# Editing a minibinder against FK506-binding protein

The target is FK506-binding protein from Neisseria meningitidis serogroup C.

Target sequence: MGSLIIEDLQESFGKEAVKGKEITVHYTGWLEDGTKFDSSLDRRQPLTITLGVGQVIKGWDEGFGGMKEGGKRKLTIPSEMGYGAHGAGGVIPPHATLIFEVELLKVYE

Starting binder: SKNEKAFFKLMDEYAAELEKSGLSEKDRKELVSMFLTMNPDISPEMLEKMKKDMRAALEEYLKRAQ

Backbone model:
């Protein structure tokens, strides 16, 4: 249906996020209509994941690639790289495009 | 797929458990939404870790709720 759209909002020059590395991020997620469904900033709890191993939605695994510590991106994720026709948890409707703003806080060795 | 079925079953069961928890609608939505970064096709091993993380998050929110 759609393509992943990656928009760099803030450049940086720190360590690069590559497949197989753990990273810590802050994020805010919206539906296409502007509804915010989650924010790690609101919880004051950043998220640590392993990139590129299928832990997170495909839009994240592909969208963080090449991002550097201190960077910020907007990711527009088509439903095929998110939760598809099923949606999720009564929060994400079927066929939803997801919009995330993400900040890369740390890349681990 | 089998992995996707297991993921969505876990999410549905979690949401149902939250409906009975006594938590506010805001807190229940936050608890569901914080796992909406996870790949629906995650491995069984990662799904088990997700279950543990879901349990820990719920316990924390219950402590915060009077």
């Amino acid at each position: 249906m759609g393509s992943l759209i990656i928009e760099d909002l803030q450049e940086s020059f720190g360590k690069e996020a590559v497949k197989g590395k753990e990273i810590t991020v802050h994020y805010t997620g919206w539906l296409e209509d502007g509804t915010k469904f989650d924010s790690s900033l609101d919880r004051r709890q950043p998220l640590t994941i392993t990139l590129g191993v299928g832990q997170v939605i495909k839009g994240w695994d592909e969208g963080f690639g090449g991002m550097k510590e201190g960077g910020k991106r907007k990711l527009t994720i088509p439903s095929e790289m998110g939760y598809g026709a099923h949606g999720a948890g009564g929060v994400i409707p079927p066929h939803a495009t997801l919009i995330f703003e993400v900040e890369l806080l740390k890349v681990y060795e | 797929s089998k992995n996707e079925k297991a993921f969505f079953k876990l999410m549905d069961e979690y949401a149902a458990e939250l409906e009975k928890s006594g938590l506010s609608e805001k807190d229940r939505k936050e608890l569901v939404s914080m796992f909406l970064t996870m790949n629906p096709d995650i491995s069984p091993e990662m799904l088990e870790k997700m279950k543990k993380d879901m349990r820990a998050a719920l316990e924390e929110y219950l402590k915060r709720a009077q």

Every structure and effect on binding described here is a computed prediction rather than a measurement.

## Met34 to Asp, Met46 to Gln

Q: What happens when these binder methionines, in helices 2 and 3, become polar?

A: The pair is predicted to be neutral, so the starting design remains the current lead. Asp34 replaces packing against target Arg43 with a salt bridge, while Gln46 only grazes target Gln55, where methionine packed. Gain and loss may cancel.

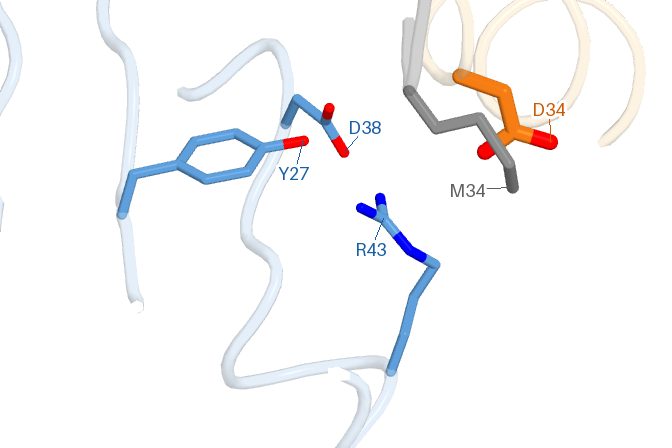
Met34 to Asp, with the old side chain gray, the new one orange, and target Tyr27, Asp38 and Arg43 blue. Each close-up shows one of several predicted models, with close polar atoms joined by dashes; some don't hold up in repeat predictions, and the text doesn't count them.

## Phe7 to Trp, Leu36 to Asp, Met46 to Ser

Q: How does a mutant fare with a larger ring in helix 1, a charge in the loop and a smaller residue in helix 3?

A: The modelled interaction gets far weaker, and the binder cannot be placed reliably. In the current lead, Leu36 nestles among target Phe37, Tyr83, Val91 and Ile92. Burying a charge there is probably costly, though the other edits may contribute.

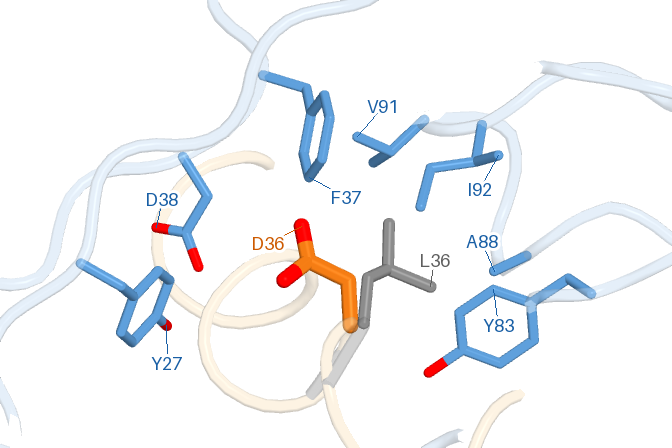
Leu36 to Asp, with target Phe37, Tyr83, Val91 and Ile92.

## Phe8 to Tyr, Asn39 to Arg, Ile42 to Ser

Q: What comes of a hydroxyl in helix 1 combined with these loop edits?

A: Predicted binding is essentially unchanged. Tyr8 hydrogen-bonds to the backbone of target Tyr83 and Arg39 forms a salt bridge with target Asp61, but Ser42 mostly loses isoleucine's contact with target Gln55.

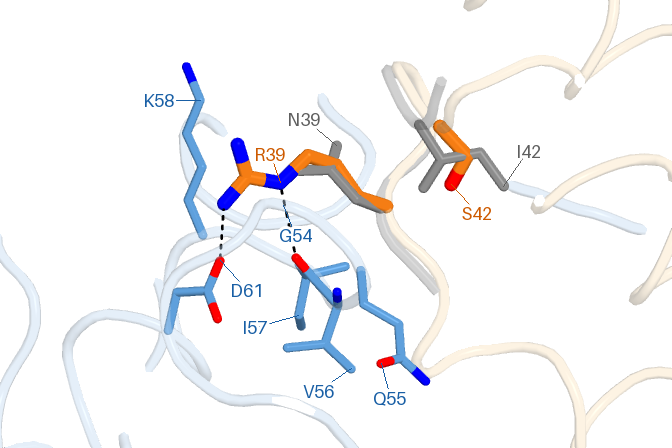
Asn39 to Arg and Ile42 to Ser, with target Gly54 through Lys58 and Asp61.

## Lys29 to Tyr, Asn39 to Tyr

Q: What do tyrosines do in helix 2 and the loop?

A: Together they are predicted to be strongly deleterious, leaving no dependable binding geometry. Previously, Lys29 rested against target Val91 and Asn39 hydrogen-bonded along the target backbone from Gly54 to Val56. A rigid ring may fit poorly there, but neither edit is isolated.

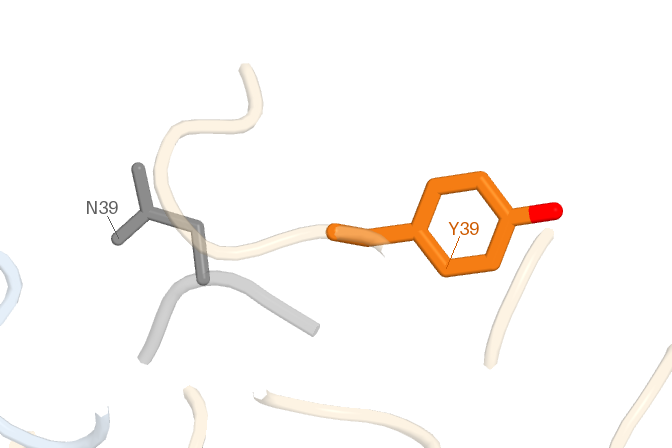
Asn39 to Tyr, with the old binder superimposed on the new pose.

## Phe8 to Leu

Q: What follows when position 8 stays hydrophobic but loses its ring?

A: The modelled interaction gets weaker. Leu8 still meets target His86 but no longer reaches Tyr83. Binder Val32 also leaves target Gly89, and Asn39 loses its hydrogen bond to target Val56, suggesting a shift in how the binder sits.

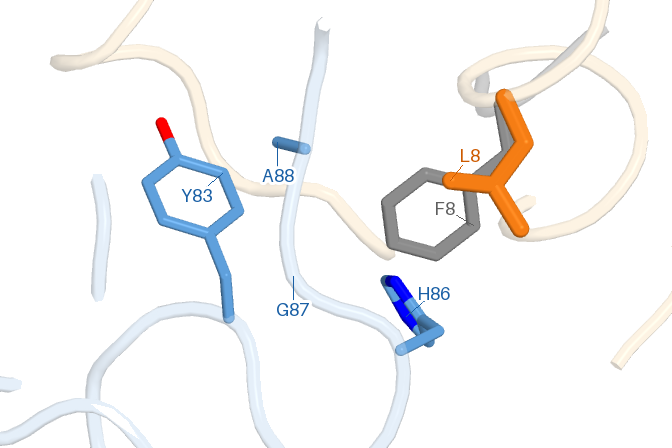
Phe8 to Leu, with target Tyr83, His86, Gly87 and Ala88.

## Asn39 to Arg

Q: What does this loop arginine do alone?

A: It is predicted to be neutral. Arg39 gives up asparagine's hydrogen bond to target Gly54, while reaching target Ile57 and Lys58 and pairing with Asp61. The salt bridge may only repay the cost of desolvating and ordering a long, charged side chain.

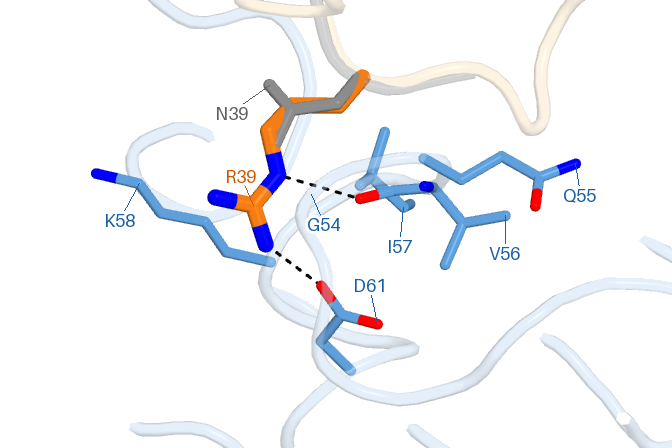
Asn39 to Arg, with target Gly54 through Lys58 and Asp61.

## Phe8 to Asn, Asn39 to Arg

Q: And if that arginine accompanies a small polar residue at position 8?

A: The modelled interaction holds steady, and the current lead stays. Arg39 again pairs with target Asp61, while Asn8 trades ring packing for a hydrogen bond to target His86. That bond, which leucine cannot make, may compensate for the missing ring.

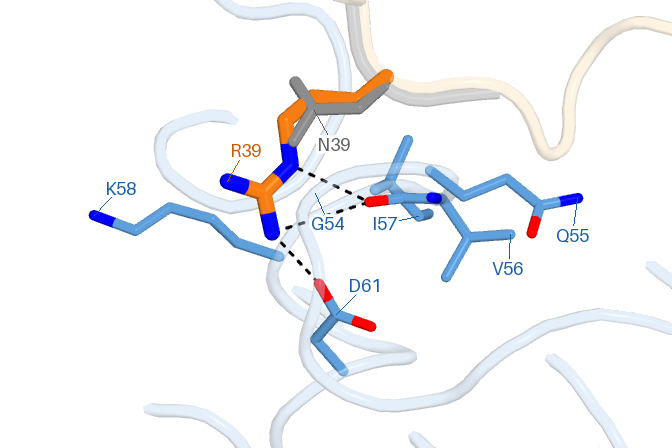
Asn39 to Arg in this mutant, with target Gly54 through Lys58 and Asp61.

## Thr37 to Tyr, Met38 to Leu, Met46 to Lys

Q: What results from tyrosine and leucine in the loop, plus lysine in helix 3?

A: The modelled interaction gets stronger, and this mutant becomes the current lead. Tyr37 keeps threonine's contacts with target Leu47 and Trp60 and its backbone hydrogen bonds to Ile57 and Tyr83, but touches Val56 instead of Tyr27. The ring plausibly fills this hydrophobic pocket better, although the edits are not separated here. Leu38 retains a backbone bond to target Tyr83, and Lys46 still lies against target Gln55.

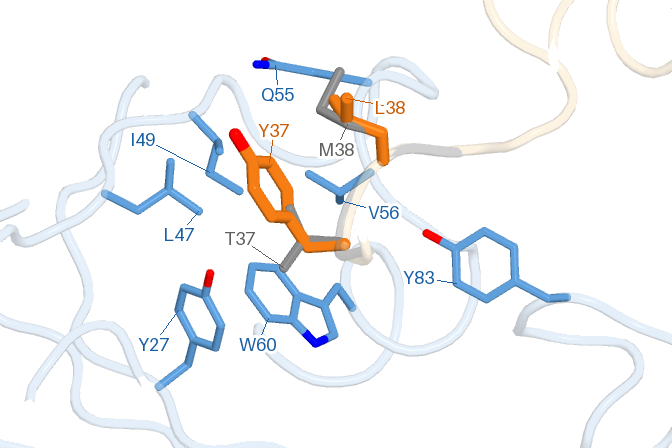
Thr37 to Tyr and Met38 to Leu, with target Tyr27, Leu47, Val56, Trp60 and Tyr83.

## Phe8 to Tyr, Tyr37 to Pro

Q: How does proline in the pocket fare alongside tyrosine at position 8?

A: Predicted binding falls sharply. Pro37 touches target Tyr27 but loses the Val56 contact and the backbone bond to Tyr83. Tyr8 adds a hydrogen bond to target Tyr83 and appeared earlier in a neutral mutant, so proline is the likelier cause.

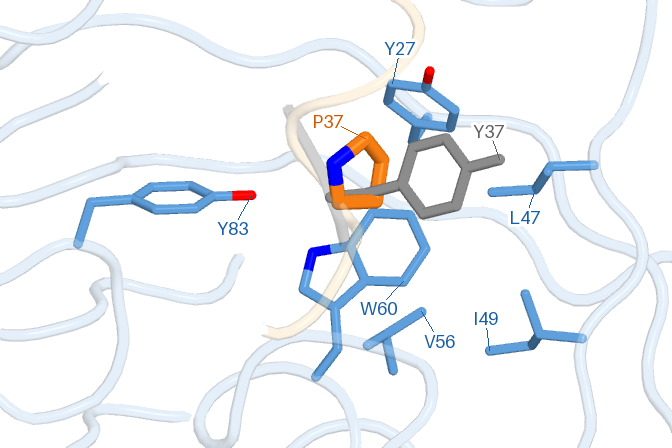
Tyr37 to Pro, with target Tyr27, Leu47, Val56, Trp60 and Tyr83.

## Ala15 to Val, Leu36 to Ala, Tyr37 to Thr

Q: What if helix 1 gains bulk while the loop sheds it?

A: The combination is predicted to be highly deleterious. Ala36 still packs against target Phe37, but no longer against Tyr83, Val91 or Ile92. Thr37 exchanges target Leu47 and Val56 for Tyr27 and Phe100. Val15's new contact with target Gly89 apparently cannot offset the lost packing.

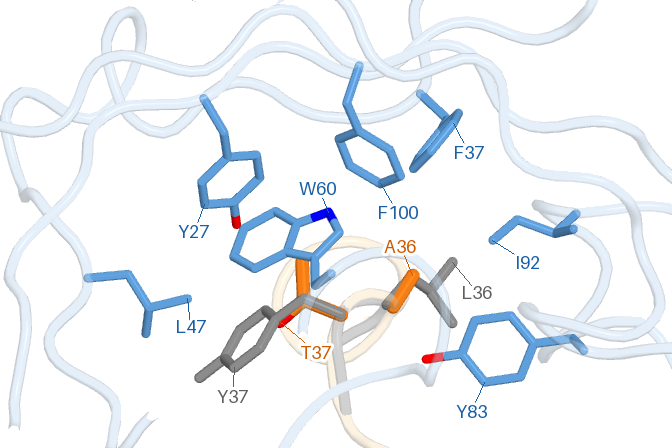
Tyr37 to Thr and Leu36 to Ala, with target Phe37, Trp60, Tyr83 and Phe100.

## Phe7 to Lys, Lys29 to Phe, Asp41 to Asn

Q: What is the effect of swapping ring and charge between helices while neutralizing a loop aspartate?

A: The modelled interaction becomes much weaker, with no trustworthy placement of the binder. In the current lead, Phe7 leans on target Tyr83, whereas Lys29 and Asp41 hardly reach the target. Losing Phe7 is therefore a plausible but unproven cause.

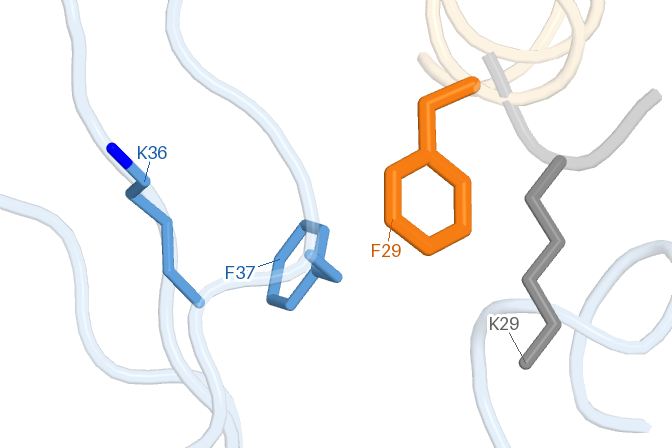
Lys29 to Phe, with target Lys36 and Phe37.

## Asn39 to Arg, Lys46 to Asn

Q: How does the loop arginine fare with a shorter residue in helix 3?

A: The pair is predicted to be slightly beneficial, and both edits enter the current lead. Arg39 forms its salt bridge with target Asp61, while Asn46 largely withdraws from target Gln55. The contacts do not reveal which edit helps.

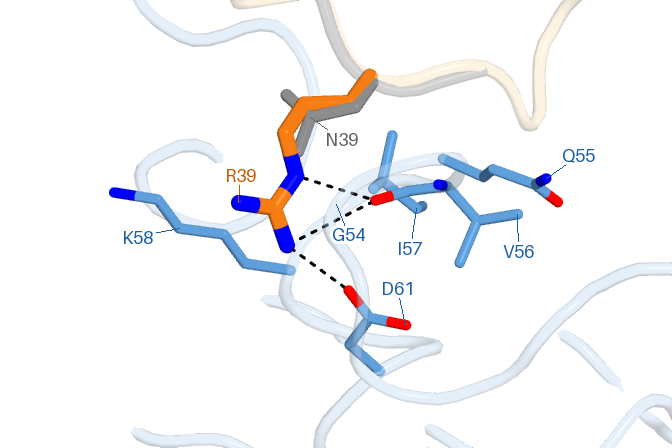
Asn39 to Arg, with target Gly54 through Lys58 and Asp61.

## Tyr37 to Thr

Q: What happens when only position 37 reverts?

A: The modelled interaction weakens. Thr37 keeps the backbone hydrogen bonds and regains target Tyr27, but loses Val56. This single edit shows that the predictions prefer tyrosine, probably because it fills more of the pocket.

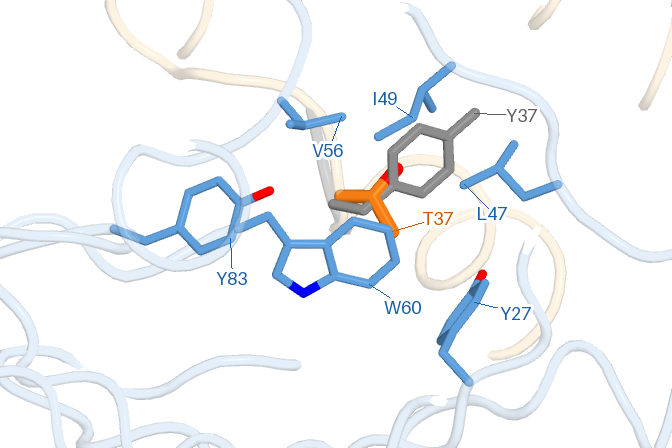
Tyr37 to Thr, with target Tyr27, Leu47, Val56, Trp60 and Tyr83.

## Leu36 to Ala, Tyr37 to Thr, Ile42 to Leu

Q: What if these other loop edits join that reversion?

A: A large loss of binding is predicted. Ala36 stops packing against target Phe37, Tyr83 and Val91, and Thr37 loses target Leu47 and Val56, though Leu42 picks up target Gln55. The drop exceeds that of the reversion alone, which suggests that Leu36 matters.

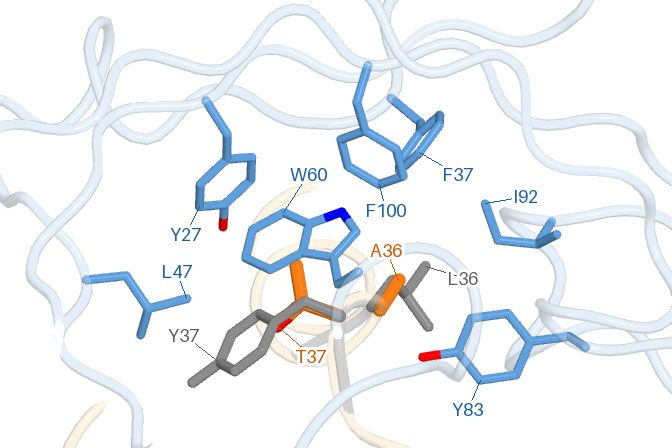
Tyr37 to Thr and Leu36 to Ala, with target Tyr27, Phe37, Trp60, Tyr83 and Ile92.

## Arg39 to Ser

Q: What does a small polar residue do in place of the loop arginine?

A: The modelled interaction gets slightly stronger, making this the current lead. Ser39 keeps the backbone bond with target Gln55 and the packing against Val56, but gives up other contacts, including the Asp61 salt bridge. The contacts do not explain the gain, though a short side chain may cost less to immobilize.

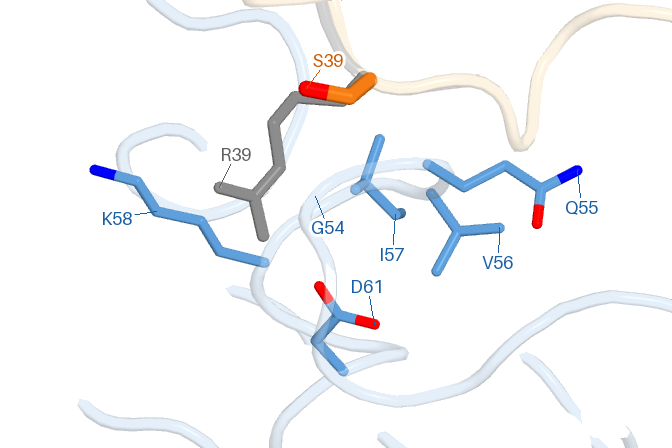
Arg39 to Ser, with target Gly54 through Lys58 and Asp61.

## Thr37 to Tyr, Met38 to Leu, Asn39 to Ser, Met46 to Asn

The best design overall carries these edits. Its interface is confidently predicted, and its modelled interaction is far stronger than that of the starting binder.

Final binder: SKNEKAFFKLMDEYAAELEKSGLSEKDRKELVSMFLYLSPDISPENLEKMKKDMRAALEEYLKRAQ

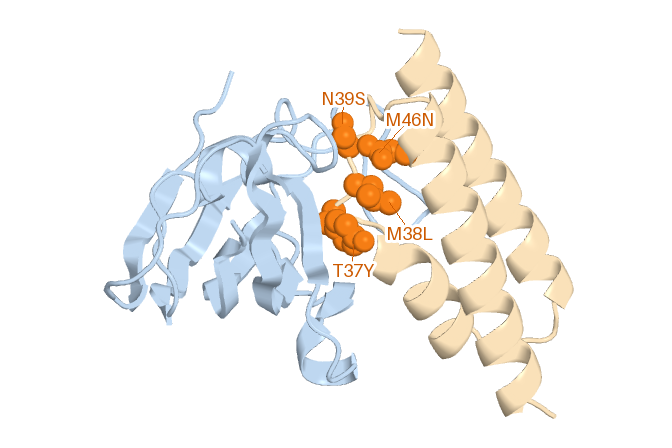
The final complex, with the target pale blue, the binder pale orange and the changed side chains as orange spheres.

The predictions favor a binder whose loop fills the target's hydrophobic pocket: Leu36 against target Phe37, Tyr83, Val91 and Ile92, and aromatic Tyr37 against target Leu47, Val56 and Trp60. The backbone of binder residues 37 to 39 adds hydrogen bonds to target Gln55, Ile57 and Tyr83. In helix 1, Phe7 appears worth keeping, and position 8 accepts a ring or a hydrogen-bonding partner for target His86 more readily than leucine.

Small, polar serine suffices at binder position 39, and salt bridges to target Arg43 or Asp61 bring no clear predicted gain. The predictions argue against shrinking Tyr37 and, on the evidence of combined edits only, against alanine or aspartate at 36, tyrosine at 39 and aromatic residues at 29.